How does a small protein hold on to a surface where greasy side chains alternate with hydroxyl groups and exposed backbone? The site on this DUF3859 domain-containing protein from Marivivens mixes prolines and valines, which need covering, with serines and threonines, which need hydrogen-bond partners. All structures here are computed, and every effect on binding comes from calculation, not experiment.

Target sequence: MMKLAALTASLLFPSLALAEVSAEPEIVLGEVGLHCPYRTAGSVPAPNTAYGAVDEIDGEPAAISQTTVIPALLDMGFGVEYRLADGVSLPSAEVQLTHPPMGPNGITVQRWTTHPSSDDMGFTIYRFDFPEEVVTGKWTFELVADGKSLFKAEFDVIPAPPGVTFESLCMGGSLLS

Starting minibinder: MDKYIIFYKLPNGNTKIIEVEVDKNDKLADYPIDFEDGEVVVVDKDGEIILELDVEPGATLEI

Predicted starting complex, target first:
Amino acid sequence: MMKLAALTASLLFPSLALAEVSAEPEIVLGEVGLHCPYRTAGSVPAPNTAYGAVDEIDGEPAAISQTTVIPALLDMGFGVEYRLADGVSLPSAEVQLTHPPMGPNGITVQRWTTHPSSDDMGFTIYRFDFPEEVVTGKWTFELVADGKSLFKAEFDVIPAPPGVTFESLCMGGSLLS
Amino acid sequence: MDKYIIFYKLPNGNTKIIEVEVDKNDKLADYPIDFEDGEVVVVDKDGEIILELDVEPGATLEI
């Protein structure tokens, strides 16, 4: 017996249709998952982050897999695509990222400002740029505006299984030629 | 619901990730996946390896 994940539009259900991801009606979620490297358009200061800056994403990156379970691999990214619902306006919001202790200072929370729109999809993606960032455990994105949680997305970062590498996920065999 | 993450390594060196949520009354084998030749590692959300095997067309993941 074949089960289509006929996920029939659960748009009638509350924001808890996926246990790891929830959103208030002001948010339209897009893809949630794993990303290979994407282009950036520079960076802006973000003093409450591990490295004091966040990169601005250039374009509309696509997830290579829609999953909340992330292999702990340098250069991989993961996160949430979303926009504001039609007619909603927020001049700014704060992303709060909670994770296991990272780096020599053992930080567990990073925060940065974002400017979501109802016209275009936005992206909140964290990329493992340095080895000290690649920590296994629960990583949670939360979008907050005016004291209200607008979405929350929980990811499990796990040890990469044998044979699963950045190259095998992102290079498509091109390095084998 | 039980969640399984399938890391599917194709002969060309590419890895695909397939997430399957399985009803507690079902088995993973009840959810067909179109495999070619290759290797599969199935893990749970905590990263515990459940199954490792070579696959070919028509294979099912017996868990």

In the starting model, the binder's first strand lays Ile5 and Phe7 on nonpolar target residues, while its second makes hydrogen bonds through Asn14, Thr15, Ile17 and Glu19. Each round mutates the parent, the best design so far. Mutated residues always belong to the binder.

## Round 1: Lys9, Glu19, Asp26 and Tyr31

Introducing arginine in place of Lys9, glutamine in place of Glu19, and glutamate in place of both Asp26 and Tyr31 decreases predicted affinity. Gln19 keeps the hydrogen bonds to target Thr67 and Thr68, and the other three make little or no contact. The pose shifts, and binder Ile49 leaves target Pro162. No single mutation can be blamed.

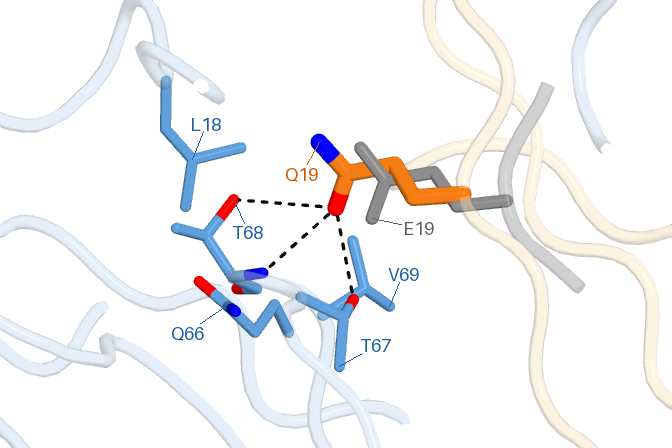
Glutamine (orange) in place of Glu19 (gray), with target residues in blue, including Thr67 and Thr68. The close-ups each come from a single predicted structure, whose polar contacts are dashed; the description keeps to bonds found in a majority of the models.

## Round 2: Val43

Note on leucine in place of Val43: predicted binding goes down. The longer side chain on the third strand now rests against target Pro161, but binder Phe7 loses target Ile158 and binder Thr15 loses target Val164. The extra bulk may disturb its neighbours' packing.

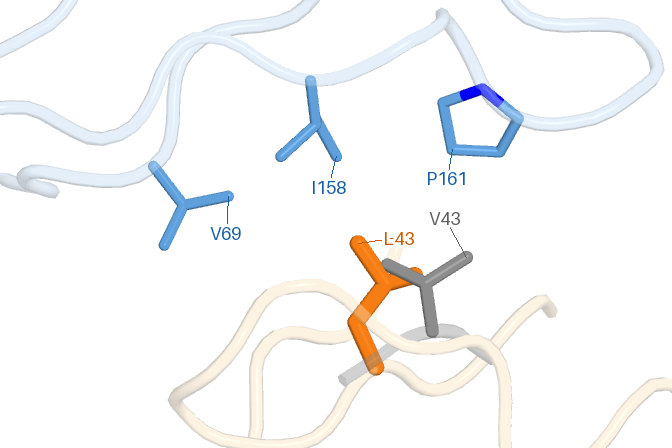
Leucine in place of Val43, near target Ile158 and Pro161.

## Round 3: Asp46 and Gly47

For the variant with glutamate in place of Asp46 and proline in place of Gly47, predicted binding deteriorates sharply, and no reliable pose emerges. Both original loop residues only graze target Ile158. Proline may forbid a turn that glycine allows, though it is not tested alone.

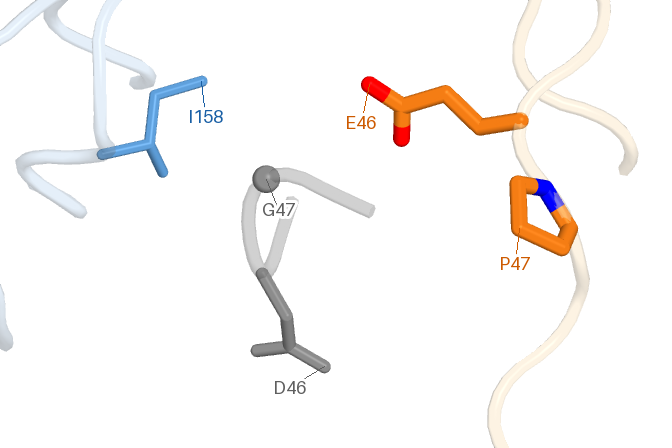
Glutamate and proline in place of Asp46 and Gly47, overlaid on the parent's pose near target Ile158.

## Round 4: Lys9 and Asn12

It would seem that tryptophan in place of Lys9, with tyrosine in place of Asn12, leaves predicted affinity far lower. The originals just brush target Gly163 and Gly173, respectively. The variant cannot be placed with confidence, so crowding by the rings is only a guess.

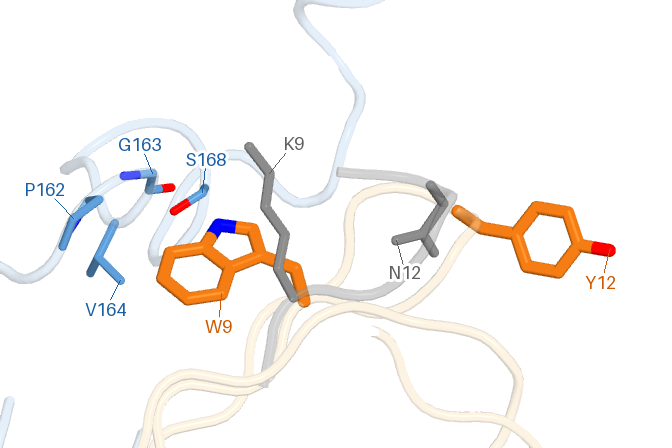
Tryptophan and tyrosine in place of Lys9 and Asn12, overlaid on the parent's pose near target Gly163 and Ser168.

## Round 5: Thr15 and Ile49

When arginine in place of Thr15 and leucine in place of Ile49 enter the parent, modelled binding is weakened. Thr15 nestles against target Val164, Ser168 and Leu169, bonding to Ser168 through both backbone and side chain. Arg15 reaches target backbone in a different pose but gives up Val164, while Leu49 loses target Pro162. Either loss could matter.

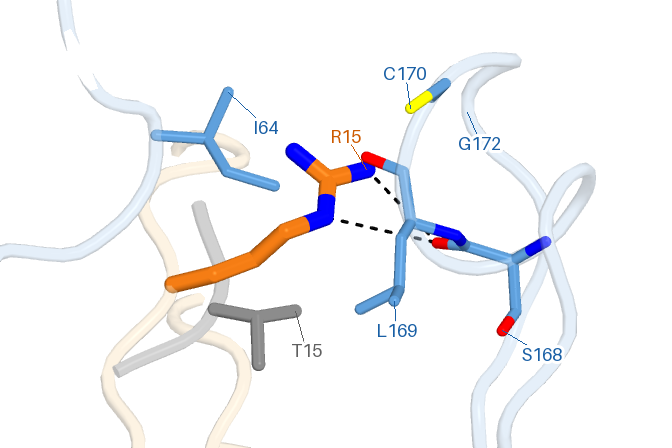
Arginine in place of Thr15 near target Ser168 and Leu169, with the old binder overlaid on the new pose.

## Round 6: Phe7

Introducing tyrosine in place of Phe7 leaves predicted affinity about unchanged. The ring keeps target Pro161 and Val164 but releases Pro71 and Ile158. As the pose shifts, binder Lys3 loses its salt bridge to target Glu20, while binder Lys9 gains hydrogen bonds to target backbone. These changes may cancel out, and the parent stays.

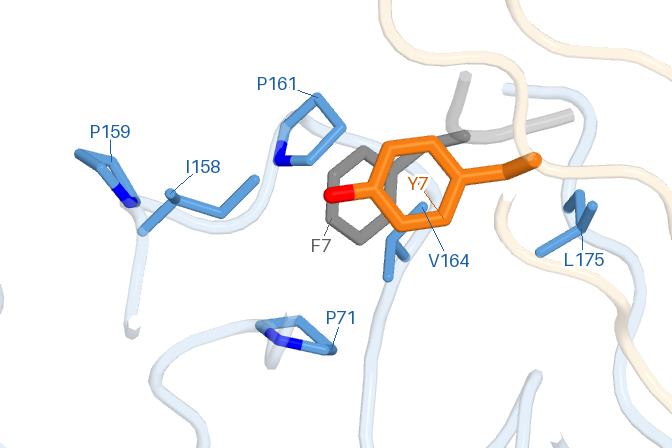
Tyrosine in place of Phe7, among target Pro71, Ile158, Pro161 and Val164.

## Round 7: Glu19

Note on asparagine in place of Glu19: computed binding roughly stays put. The shorter side chain trades hydrogen bonds with target Thr67 and Thr68 for bonding to target Ser65, in a shifted pose. This hydroxyl-rich stretch apparently offers alternative partners and does not demand a charge. Glu19 is kept.

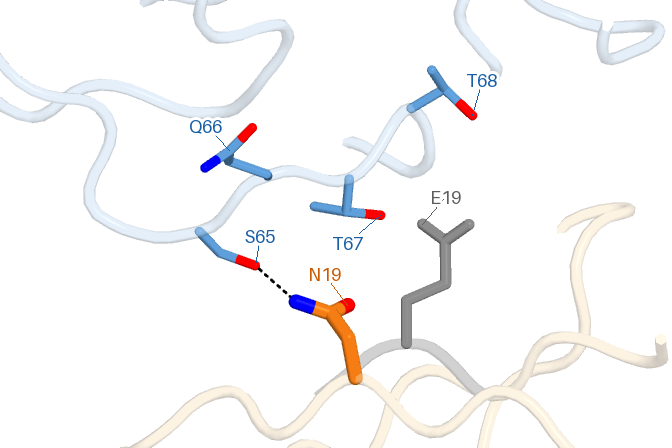
Asparagine in place of Glu19, beside target Ser65, Thr67 and Thr68.

## Round 8: Phe7, Lys9, Ile17 and Ile49

With aspartate in place of Phe7, glutamine in place of Lys9, arginine in place of Ile17 and phenylalanine in place of Ile49, binding probably deteriorates greatly. The model finds no dependable pose. Charges replace the side chains covering target Pro71, Val164 and Leu169, a plausible but unisolated cause.

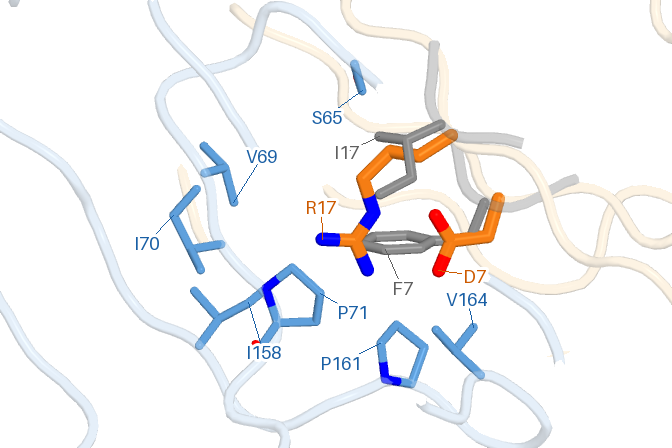
Arginine and aspartate in place of Ile17 and Phe7, overlaid on the parent's pose near target Ser65, Pro71 and Val164.

## Round 9: Asn14 and Asp46

It would seem that serine in place of Asn14, with asparagine in place of Asp46, leaves predicted affinity higher. Ser14 still lies against target Gly172 but lacks the hydrogen bond to target Gly173. Asn46 sheds a charge and still only skims target Ile158. The contacts do not explain the gain, and both mutations pass into the new parent.

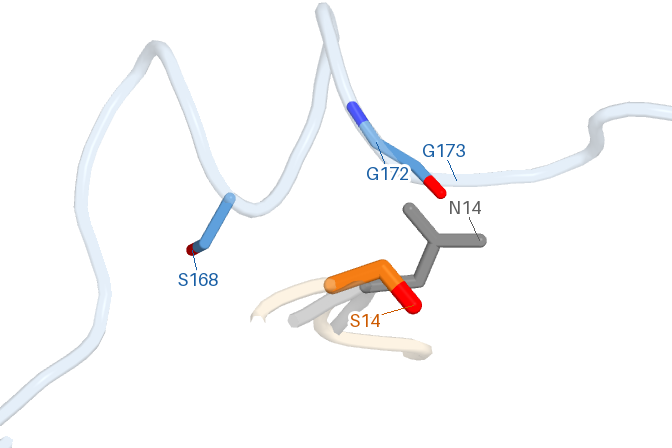
Serine in place of Asn14, near target Gly172 and Gly173.

## Round 10: Glu21, Glu48, Ile50 and Glu56

When the parent receives aspartate in place of Glu21, lysine in place of Glu48, leucine in place of Ile50 and serine in place of Glu56, modelled binding is improved. None steadily touches the target before or after, although binder Glu19 regains its hydrogen bond to the backbone of target Thr68. Reduced negative charge might help indirectly. All four are carried forward.

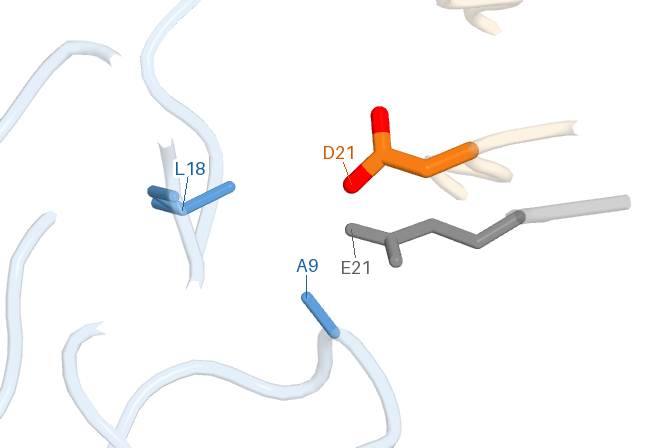
Aspartate in place of Glu21, with target Ala9 and Leu18.

## Round 11: Phe7

Introducing leucine in place of Phe7 greatly decreases predicted affinity. Phenylalanine spans target Pro71, Ile158, Pro161 and Val164, whereas leucine retains only Val164 and the binder sits differently. Since tyrosine is tolerated, this patch seems to need a broad ring as well as hydrophobicity.

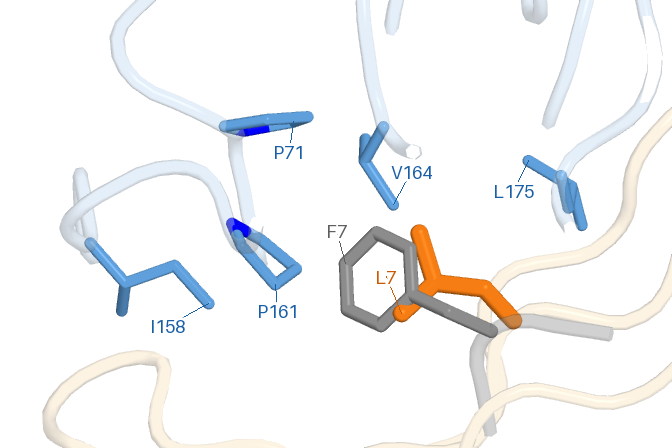
Leucine in place of Phe7, among target Pro71, Ile158, Pro161 and Val164.

## Round 12: Glu19

Note on isoleucine in place of Glu19: predicted binding goes down. Isoleucine cannot reproduce the side-chain hydrogen bonds to target Thr67 and Thr68, and meets target Val69 in another pose. Together with the asparagine result, this suggests that the position needs polarity.

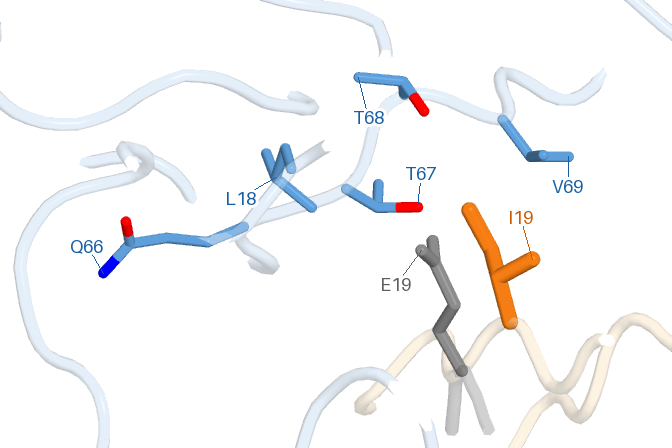
Isoleucine in place of Glu19, near target Thr67, Thr68 and Val69.

## Round 13: Glu52

For the variant with lysine in place of Glu52, binding probably deteriorates severely. On the fourth strand, Glu52 scarcely reaches target Pro162, while Lys52 leans on target Leu176. The pose shifts, and binder Lys9 gains contacts, but binder Ser14 leaves target Gly172 and binder Thr15 loses its backbone bond to target Ser168. Displacing the second strand may outweigh the gains.

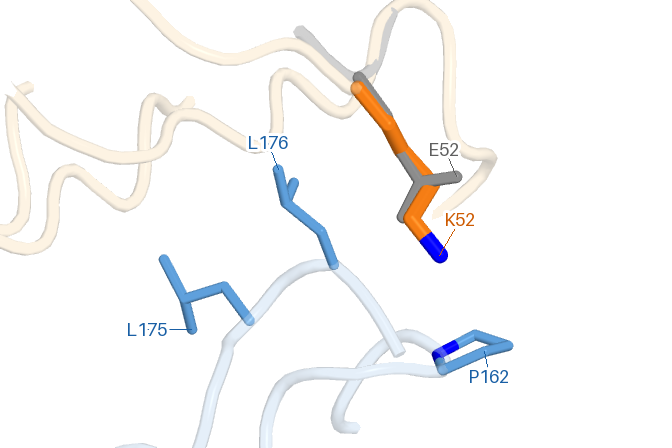
Lysine in place of Glu52 near target Pro162 and Leu176, with the old binder overlaid on the new pose.

## Round 14: Ser14

It would seem that lysine in place of Ser14 leaves computed affinity lower. Serine fits against target Gly172, but lysine finds no lasting partner. In the shifted pose, binder Thr15 also loses its hydrogen bonds to target Ser168. A compact, neutral residue probably lets this strand lie closer.

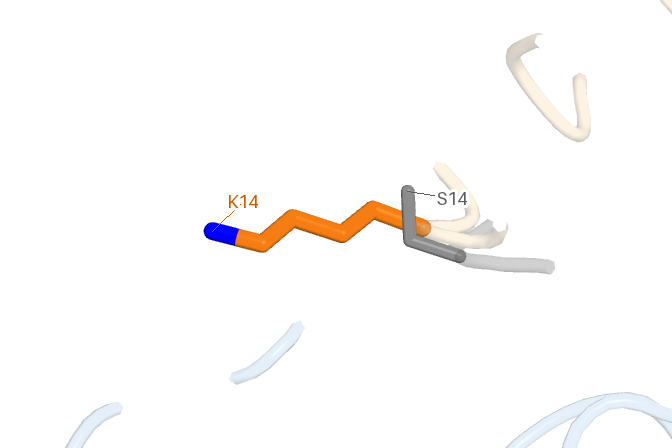
Lysine in place of Ser14, with the old binder overlaid on the new pose and no target residue near enough to draw.

## Round 15: Ile17

When leucine in place of Ile17 is introduced, predicted binding is improved. The backbone bond to target Ser65 survives, while the side chain moves from target Leu169 onto Ser65, Thr67 and Pro71. The pose shifts, costing contacts with target Ile158 and Pro162. Branching farther from the backbone seems to fit this spot better, and Leu17 joins the parent.

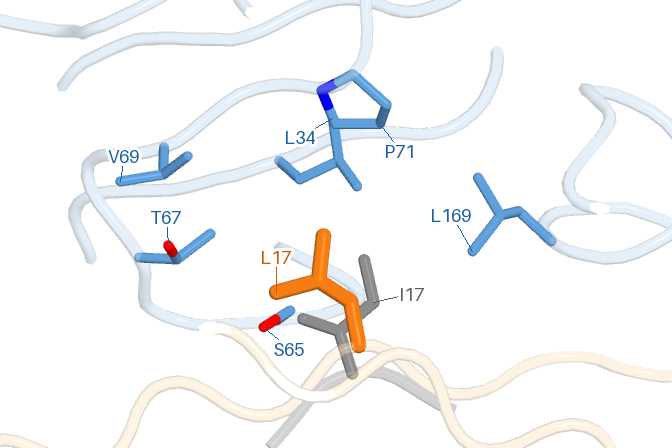
Leucine in place of Ile17, among target Ser65, Thr67, Pro71 and Leu169.

## Round 16: Lys3

Introducing leucine in place of Lys3 decreases predicted affinity. In this parent, the lysine only grazes target Glu20, Thr68 and Val69, and leucine grazes Val69 alone. Contacts explain little, though a loose attraction to Glu20 may be lost.

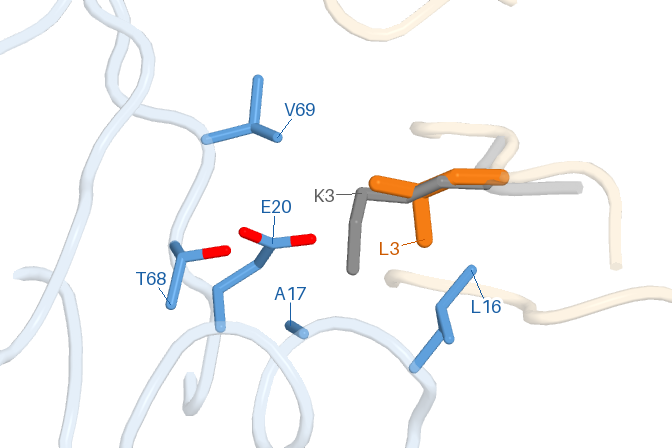
Leucine in place of Lys3, near target Glu20, Thr68 and Val69.

## Round 17: Phe7

Note on aspartate in place of Phe7: predicted binding goes down steeply, with no trustworthy pose. Target Pro71, Pro161 and Val164, which the ring covers, offer a carboxylate no compensation for losing water. This mutation alone could account for the round 8 result.

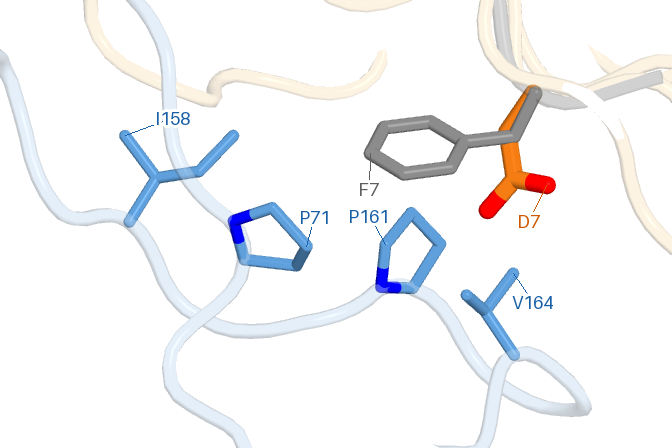
Aspartate in place of Phe7, overlaid on the parent's pose near target Pro71, Pro161 and Val164.

## Round 18: Ile5

For the variant with tryptophan in place of Ile5, binding probably deteriorates greatly. The ring keeps target Val69, adds target Ile158 and restores some neighbouring packing. However, the pose shifts, and binder Lys9 and Glu19 lose hydrogen bonds to the backbone of target Pro162 and Thr68, respectively. The bulk may push polar partners apart.

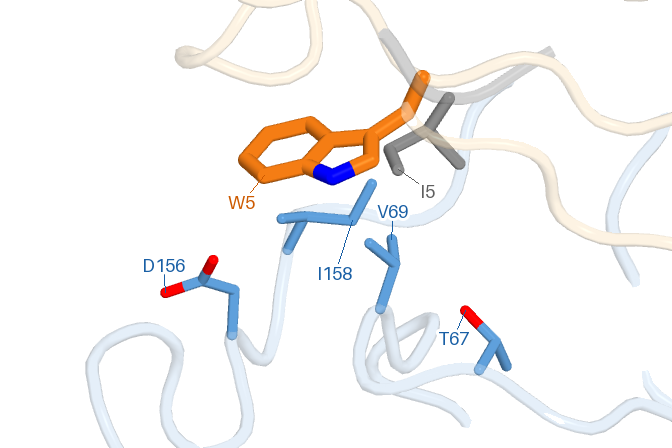
Tryptophan in place of Ile5, near target Val69 and Ile158.

## What the target wants

The best design comes from round 15 and carries Ser14, Leu17, Asp21, Asn46, Lys48, Leu50 and Ser56. Its interface is confidently modelled, and it is predicted to bind far better than the start.

Final minibinder: MDKYIIFYKLPNGSTKLIEVDVDKNDKLADYPIDFEDGEVVVVDKNGKILLELDVSPGATLEI

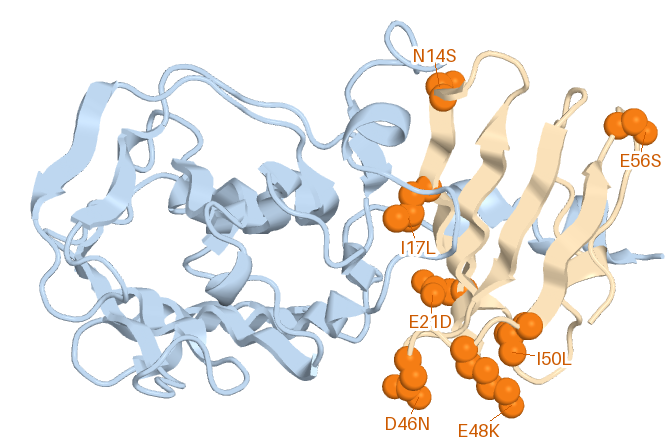
The final complex, with the target pale blue, the binder pale orange and side chains that differ from the start as orange spheres.

The predictions favor an aromatic ring at binder position 7, over target Pro71, Pro161 and Val164, with moderate aliphatic side chains nearby: Ile5 on target Val69 and Val41 on target Pro161. Along the second strand, they favor a small residue at 14, threonine bonded to target Ser168 at 15, leucine at 17 and a hydrogen-bonding side chain at 19. Binder Lys9 bonds to the backbone of target Pro162 and binder Tyr31 rests on target Phe13, though neither is tested alone.

The predictions argue against leucine or aspartate at 7, extra bulk at 5 or 43, lysine at 14 or 52, and the greasy replacements tried at 3 and 19. On this surface, a new contact seems to be worth little if it pulls the existing hydrogen bonds apart.